Engineer: The target is large ribosomal subunit protein uL24 from Cyanobacteriota: MAGRKSSTPTRHKMHVKTGDTVQVISGRDKGKVGEVIKTLPKSSKVVVKDVNIRTKHVKPQQEGESGQIQTFEAPIHSSNVMHYSEKEKVASRIGYQLTEDGRKVRVLKKTGEVID

The starting antibody Fv, numbered sequentially along each chain, is: VH: EVQLVQSGAEVKKPGSSVKVSCKASGGTFNNYGSNWVRQAPGQGLEWMGGIIDIRGITNYAQKFQGRVTITADESTSTAYMELSSLRSEDTAVYFCARELKKRIGILVIWGQGTMVTVSS VL: QSVLTQPPSASGTPGLRVTISCSGSSSNFADLVINWYQHLPGTAPKLLIHSATNRASGVPDRFSGSKSGTSASLAISGLQSEDEADYYCAAYDFSTYLWVFGGGTKLTVL

Computed backbone of the complex, before any changes:
């Protein structure tokens, strides 16, 4: 029998968090390793330091002023990154384990490293 | 450095139970990652079960379901493995083994082993 | 559910190199933390290699590990008579919370 739909506006649960070390696994920046600067859960995107660098021209506010060129890390989809162990030099998927204080913590499956 | 010291050898009759202790000393201790592995004569290492979270929840190898109970006492830093309905094929050396807090999935620290002999 | 398969025995000549294989049957093998243990009868098992390639503290550099696809290997170079022992690969499965041990390989040094 059909029941009442119950939905909350969705923010995707992100497999990465701000501060995580990740490796880009596809696209033009494949192979780069960087720290996640921020996450964008509504679009499942992340911003990774020194990855997907873009430029923009900041228009002059008055005639006679020169414009400016600024660089920034543009978002990439979170499916394009995987957690990276700097100690073991390997990308790894994550798993979960409970700790002695009852928290659920993330673990790199390939290395056993606890990253929380 | 954490060290694991197990209780002494035991001789048991078929149908009885054995409870082996494993006391941790030195370093940081918790019940998380307490595991039990045995080796019967002429056999390989065999994982029996372990404590898999802070609430004391255990998971057991299918072979030992219903006969093994693994517990811990945090106040004494001691884990226990109890095996019931003993049979002669349960004659083995029983080891406790622990993971380090920051590295899960690696049994780094091993107790010295406890010989349990089941004979009539 | 993961299964780890090892040859039941291996042999090697002193001074030469021997390898011991460990094969996984499941699609998650690439994600497993593969460990190698040395077990000398009458002693506790000893961690040799963790994370497929990393030597544990105090393990001689003649022991090495590798992993590719659904297989892992332990290699012992400069084989010595004291290397005669049982060797086990093992892994923890994060989805089931079960440990899996390979059947072990009895290494004879001839």
């Amino acid at each position: 029998m059909a029941g009442r739909k119950s939905s909350t506006p969705t923010r995707h649960k992100m497999h990465v968090k701000t501060g995580d070390t990740v490796q880009v696994i596809s696209g033009r920046d494949k192979g780069k390793v960087g720290e996640v600067i921020k996450t964008l859960p509504k679009s499942s995107k992340v911003v990774v330091k020194d990855v997907n660098i873009r430029t923009k021209h900041v228009k002059p506010q008055q005639e006679g002023e020169s414009g400016q060129i600024q660089t920034f890390e543009a978002p990439i989809h979170s499916s394009n990154v995987m957690h990276y162990s700097e100690k073991e030099k390997v990308a790894s998927r994550i798993g979960y384990q409970l700790t002695e204080d009852g928290r659920k913590v993330r673990v790199l499956k390939k290395t056993g490293e606890v990253i929380d | 450095e954490v060290q694991l010291v197990q209780s002494g050898a035991e001789v048991k009759k078929p149908g009885s139970s054995v409870k082996v202790s494993c006391k941790a000393s030195g370093g940081t201790f918790n019940n998380y990652g307490s595991n039990w592995v045995r080796q019967a004569p002429g056999q390989g290492l065999e994982w029996m079960g372990g404590i898999i979270d802070i609430r004391g929840i255990t998971n057991y190898a299918q072979k030992f379901q219903g006969r093994v109970t693994i517990t811990a006492d945090e106040s004494t830093s001691t884990a226990y493995m109890e095996l019931s309905s003993l049979r002669s094929e349960d004659t083995a050396v029983y080891f406790c083994a622990r993971e380090l807090k920051k590295r899960i999935g690696i049994l780094v620290i091993w107790g010295q082993g406890t010989m349990v002999t089941v004979s009539s | 559910q993961s299964v780890l398969t090892q040859p039941p025995s291996a042999s090697g000549t002193p001074g030469l190199r021997v390898t011991i294989s460990c094969s996984g049957s499941s699609s998650n093998f690439a994600d497993l933390v593969i460990n190698w243990y040395q077990h000398l009868p009458g002693t506790a098992p000893k961690l040799l290699i963790h994370s497929a390639t990393n030597r544990a503290s105090g393990v001689p550099d003649r022991f090495s590990g590798s992993k590719s696809g659904t297989s892992a290997s332990l290699a012992i170079s400069g084989l010595q008579s004291e290397d005669e022992a049982d060797y086990y690969c093992a892994a923890y499965d994060f989805s089931t919370y079960l440990w899996v041990f390979g059947g072990g390989t009895k290494l004879t040094v001839l």

Analyst: Every structure and binding effect discussed here is a computational prediction, not a measurement.

Engineer: What do light A30G in CDR-L1 and N54R in CDR-L2 do?

Analyst: Predicted binding is improved, and both are kept. The start has no reliable pose; now light Arg54 forms a salt bridge with target Glu88, while light Gly30 grazes target Lys110. Charge pairing plausibly helps, though neither substitution is isolated.

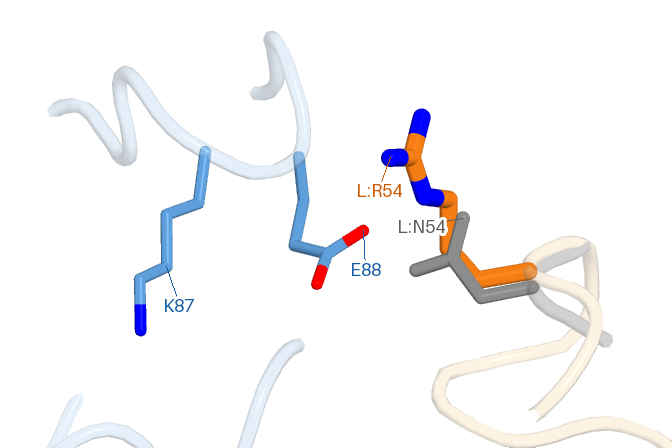
Light N54R beside target Lys87 and Glu88, with the old side chain gray, the new orange and target residues blue. These views use one predicted model apiece and draw its polar contacts as dashes; only those that persist from model to model count as bonds in the text.

Engineer: And heavy N30S in CDR-H1 with I104S in CDR-H3?

Analyst: Predicted affinity decreases sharply. Heavy Asn30 only brushes the target, but heavy Ile104 rests against target Gln97, Val107 and Val114. Small, polar serine probably cannot cover that surface, and no dependable pose remains.

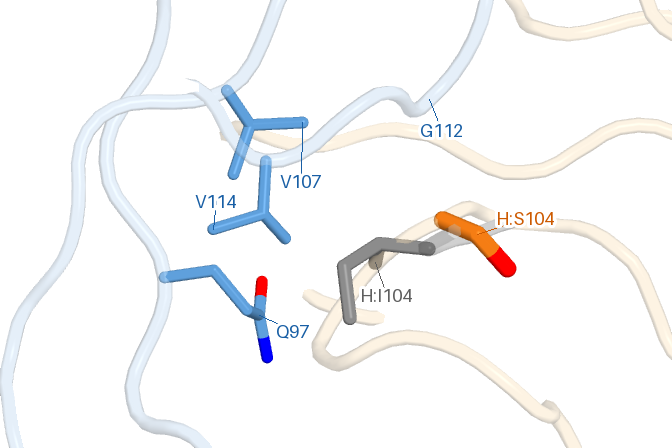
Heavy I104S laid onto the earlier pose, near target Gln97, Val107 and Val114.

Engineer: What about heavy Y32F with light L32A and F94W?

Analyst: Together they are predicted to strengthen binding, and all carry forward. In CDR-L3, light Trp94 retains packing against target Val107 and Lys109 and adds a hydrogen bond to the Lys109 backbone, which phenylalanine's ring cannot donate. Heavy Phe32 reaches target Gln97 as well as Glu100, while light Ala32 stays peripheral. These gains may outweigh losses elsewhere, including light Tyr92's hydrogen bond to target Gln97.

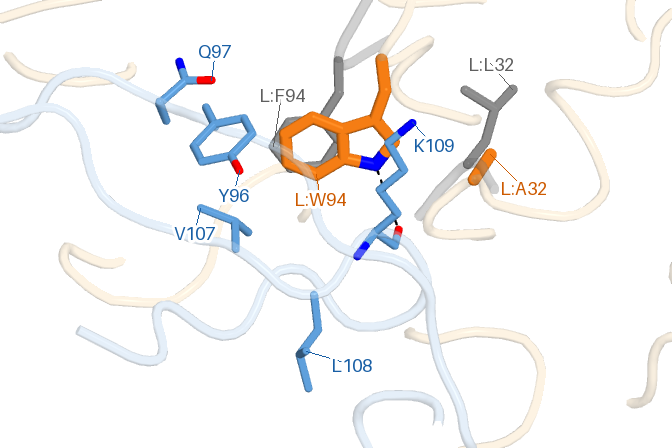
Light F94W and L32A near target Val107 and Lys109.

Engineer: How do heavy I52K, K102L and R103N fare?

Analyst: They score far below the best design so far. Heavy Arg103 pairs with target Glu88 and hydrogen-bonds to the target Thr111 backbone; asparagine lacks its charge and reach. Heavy Ile52 and Lys102 use their backbones to bond with target Gln97 and Val114, respectively. With no convincing pose afterward, any of the three could be responsible.

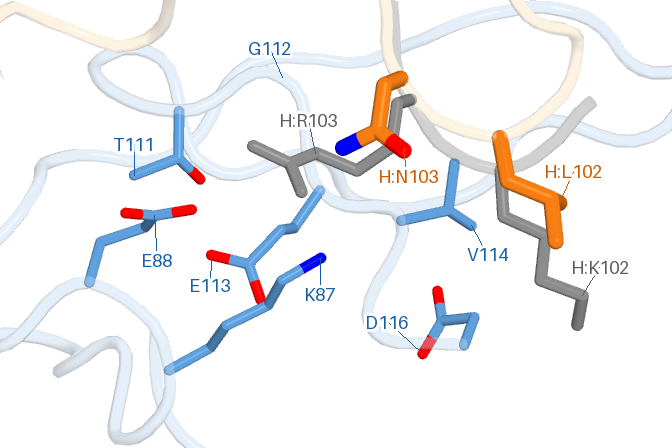
Heavy R103N and K102L near target Glu88, Thr111 and Val114.

Engineer: And heavy I106F with light S51I and R54S?

Analyst: Predicted binding is greatly reduced. Light Ser54 offers target Glu88 only a hydrogen bond, losing arginine's salt bridge and its bond to the target Lys87 backbone. Extra packing from light Ile51 against Glu88 apparently cannot compensate. Heavy residue 106 skims target Thr111 either way.

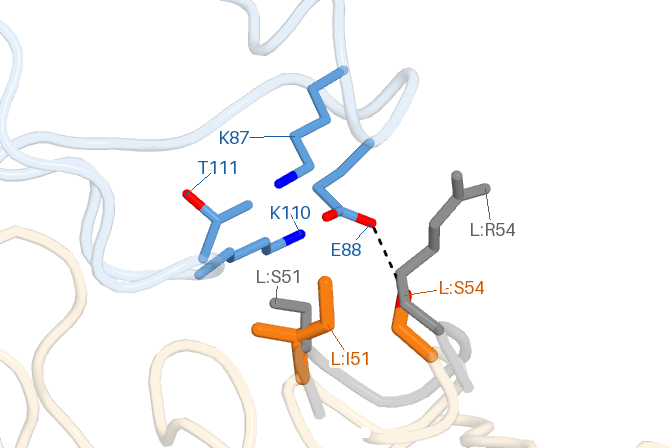
Light S51I and R54S near target Lys87, Glu88 and Thr111.

Engineer: What follows from heavy R103W with light Y92L and Y97L?

Analyst: The set is predicted to be very harmful, leaving no trustworthy pose. Both light tyrosines make only glancing contact, so the likelier cause is neutral tryptophan removing heavy Arg103's salt bridge to target Glu88.

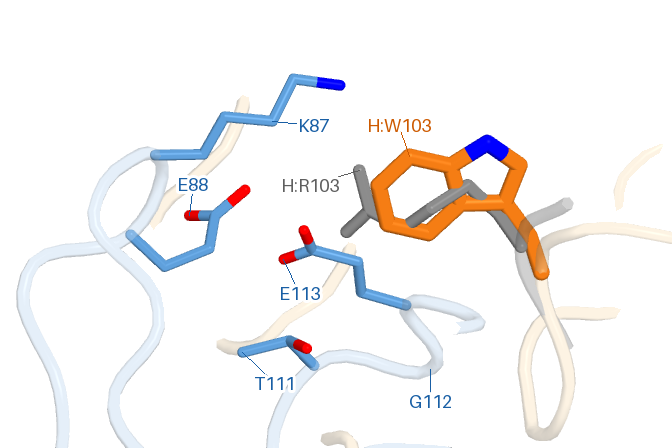
Heavy R103W near target Glu88, Thr111 and Glu113.

Engineer: What about heavy D53L and R55L in CDR-H2, plus light D31A?

Analyst: Predicted affinity decreases steeply, and the pose becomes uncertain. Alanine cannot reproduce light Asp31's salt bridge with target Arg93. Replacing heavy Asp53, which lies against target Leu98, or the more peripheral heavy Arg55 may also matter.

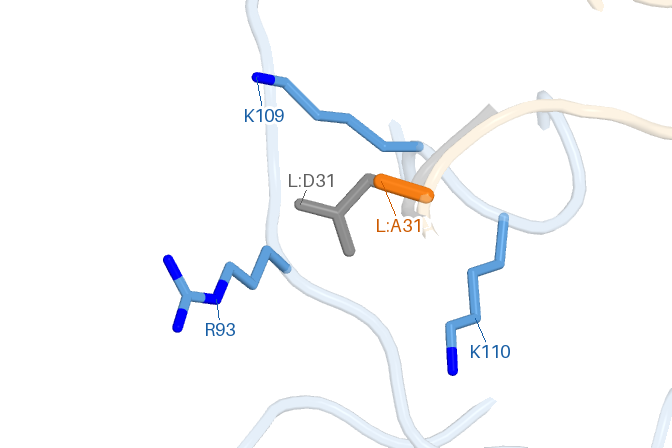
Light D31A near target Arg93, Lys109 and Lys110.

Engineer: And heavy K102M with light G30E and W94Y?

Analyst: This trial scores far below the best design so far. Light Tyr94 preserves tryptophan's packing but loses the hydrogen bond to the target Lys109 backbone. Heavy Met102 still holds target Val114, and light Glu30 only grazes target Lys110. The missing bond may contribute, though contacts hardly explain so large a drop.

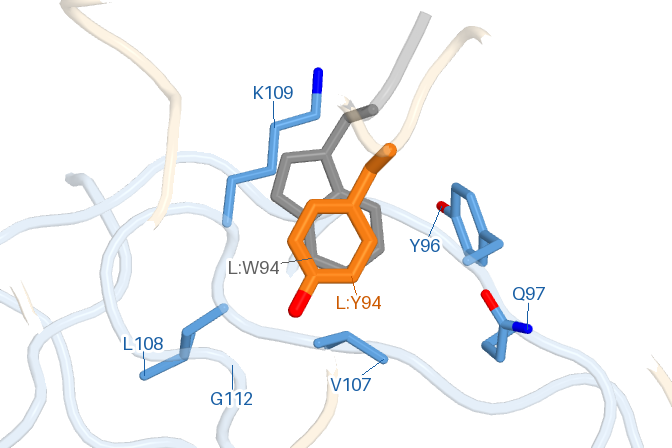
Light W94Y near target Val107 and Lys109.

Engineer: How about heavy F32D with light A32S and S51G?

Analyst: They are predicted to weaken binding. Heavy Asp32 gives up phenylalanine's packing against target Gln97 and Glu100, and its charge may be unwelcome near that glutamate. Light Gly51 loses serine's contact with target Thr111, while light Ser32 remains marginal.

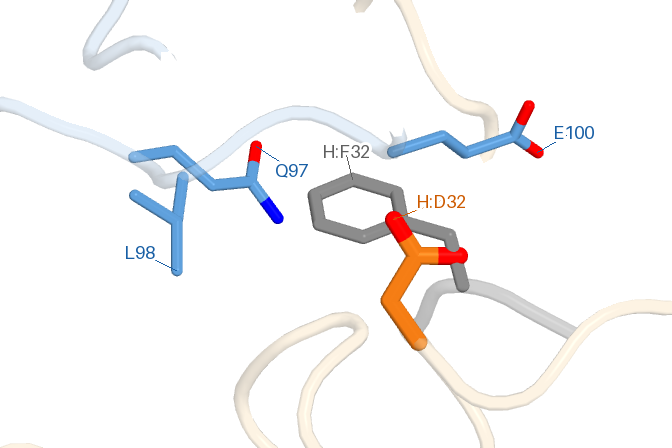
Heavy F32D near target Gln97, Leu98 and Glu100.

Engineer: What do heavy I106T and light D31W and V33R do?

Analyst: Predicted binding is much reduced, with no credible pose. Light Asp31's salt bridge to target Arg93 is again removed. Light Val33 sits against target Lys110 and Thr111 and pairs backbones with Lys109, a close fit that arginine may disrupt. Heavy Ile106 has little contact to lose.

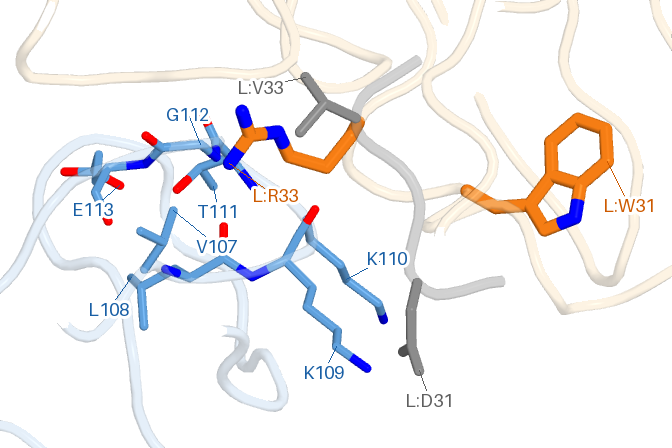
Light V33R and D31W laid onto the earlier pose, near target Lys109, Lys110 and Thr111.

Engineer: And heavy I104R with light V33A?

Analyst: Predicted affinity decreases. Both keep their backbone hydrogen bonds, but heavy Arg104 loses packing against target Val107 and Val114, and light Ala33 no longer reaches target Thr111. Light Trp94's bond to target Lys109 also disappears. This trial cannot separate the two substitutions.

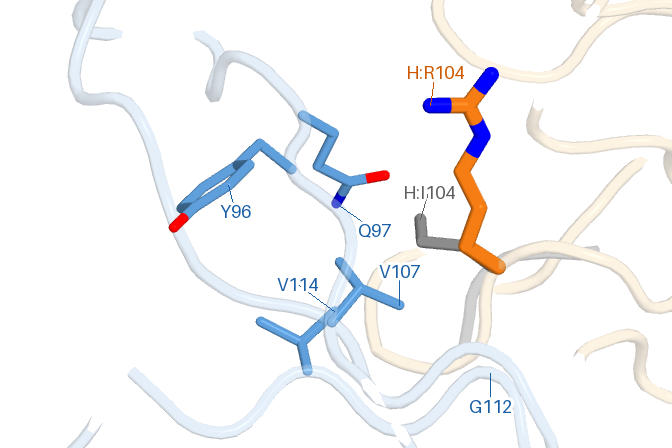
Heavy I104R near target Gln97, Val107 and Val114.

Engineer: How do heavy N30S and R55L fare with light Y97D?

Analyst: They score far below the best design so far and yield no reliable pose. Heavy Asn30 only brushes target Glu100, heavy Arg55 skims target Leu98 and Gly102, and light Tyr97 grazes target Tyr96 and Gln97. Such faint contacts do not explain the loss.

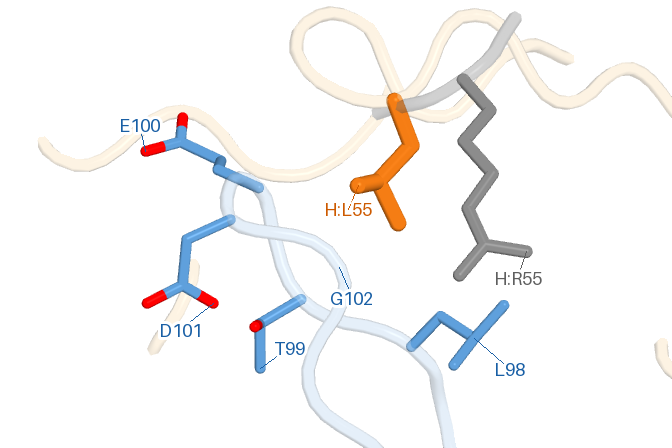
Heavy R55L laid onto the earlier pose, near target Leu98 and Gly102.

Engineer: What about heavy I54P and I104R with light L98G?

Analyst: The combination is predicted to be helpful and becomes the best design so far. Heavy Pro54 spreads across target Leu98, Thr99 and Glu100, where isoleucine meets only Glu100. Heavy Arg104 again leaves the target valines but holds Gln97 and Gly112, and light residue 98 has no lasting contact either way. Arginine therefore seems tolerated: either light V33A drives the loss in its earlier pairing with heavy I104R, or the accompanying substitutions here offset a cost.

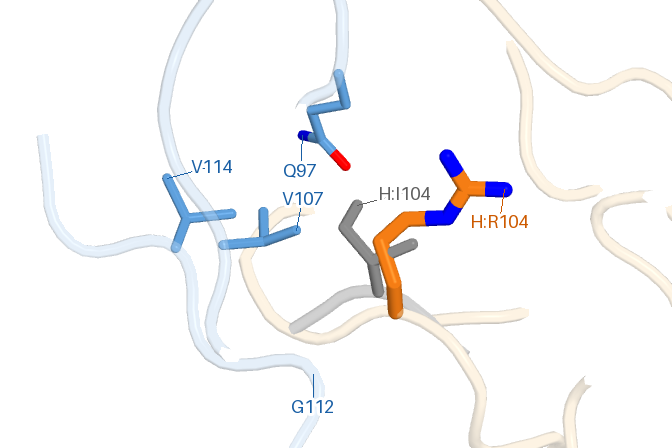
Heavy I104R near target Gln97, Val107, Gly112 and Val114.

Engineer: And heavy I57T with light I34L and W99Y?

Analyst: Predicted binding is improved, and all three are kept. None touches the target consistently, before or after. An unfavorable approach between light Lys67 and target Lys110 disappears, suggesting an indirect effect, but the contacts offer no firm explanation.

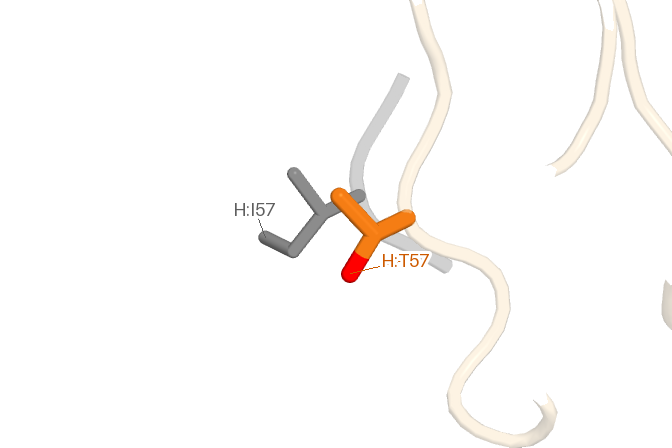
Heavy I57T, with no target residue close enough to draw.

Engineer: Which design is best overall?

Analyst: It combines heavy Y32F, I54P, I57T and I104R with light A30G, L32A, I34L, N54R, F94W, L98G and W99Y. It scores far above the start, with a moderately confident predicted interface: VH: EVQLVQSGAEVKKPGSSVKVSCKASGGTFNNFGSNWVRQAPGQGLEWMGGIIDPRGTTNYAQKFQGRVTITADESTSTAYMELSSLRSEDTAVYFCARELKKRRGILVIWGQGTMVTVSS VL: QSVLTQPPSASGTPGLRVTISCSGSSSNFGDAVLNWYQHLPGTAPKLLIHSATRRASGVPDRFSGSKSGTSASLAISGLQSEDEADYYCAAYDWSTYGYVFGGGTKLTVL

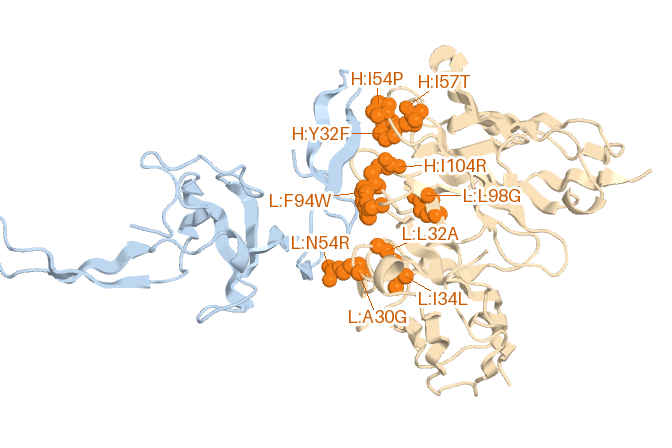
The final complex, target pale blue and binder pale orange, with changed side chains as orange spheres.

Engineer: What does this target want from a binder?

Analyst: The predictions favor complementary charges: arginines at light 54 and heavy 103 for target Glu88, and aspartate at light 31 for target Arg93. They favor backbone pairing from light Val33 and heavy 102 and 104 along the target's Lys109 to Val114 loop, with isoleucine or arginine at heavy 104. Light Trp94 supplies packing and a hydrogen bond, and heavy Pro54 fits against target Thr99 and Glu100. Although substitutions come in groups, the predictions argue against removing those salt bridges, replacing light Val33 or Trp94, shrinking heavy 104, or making heavy 32 acidic.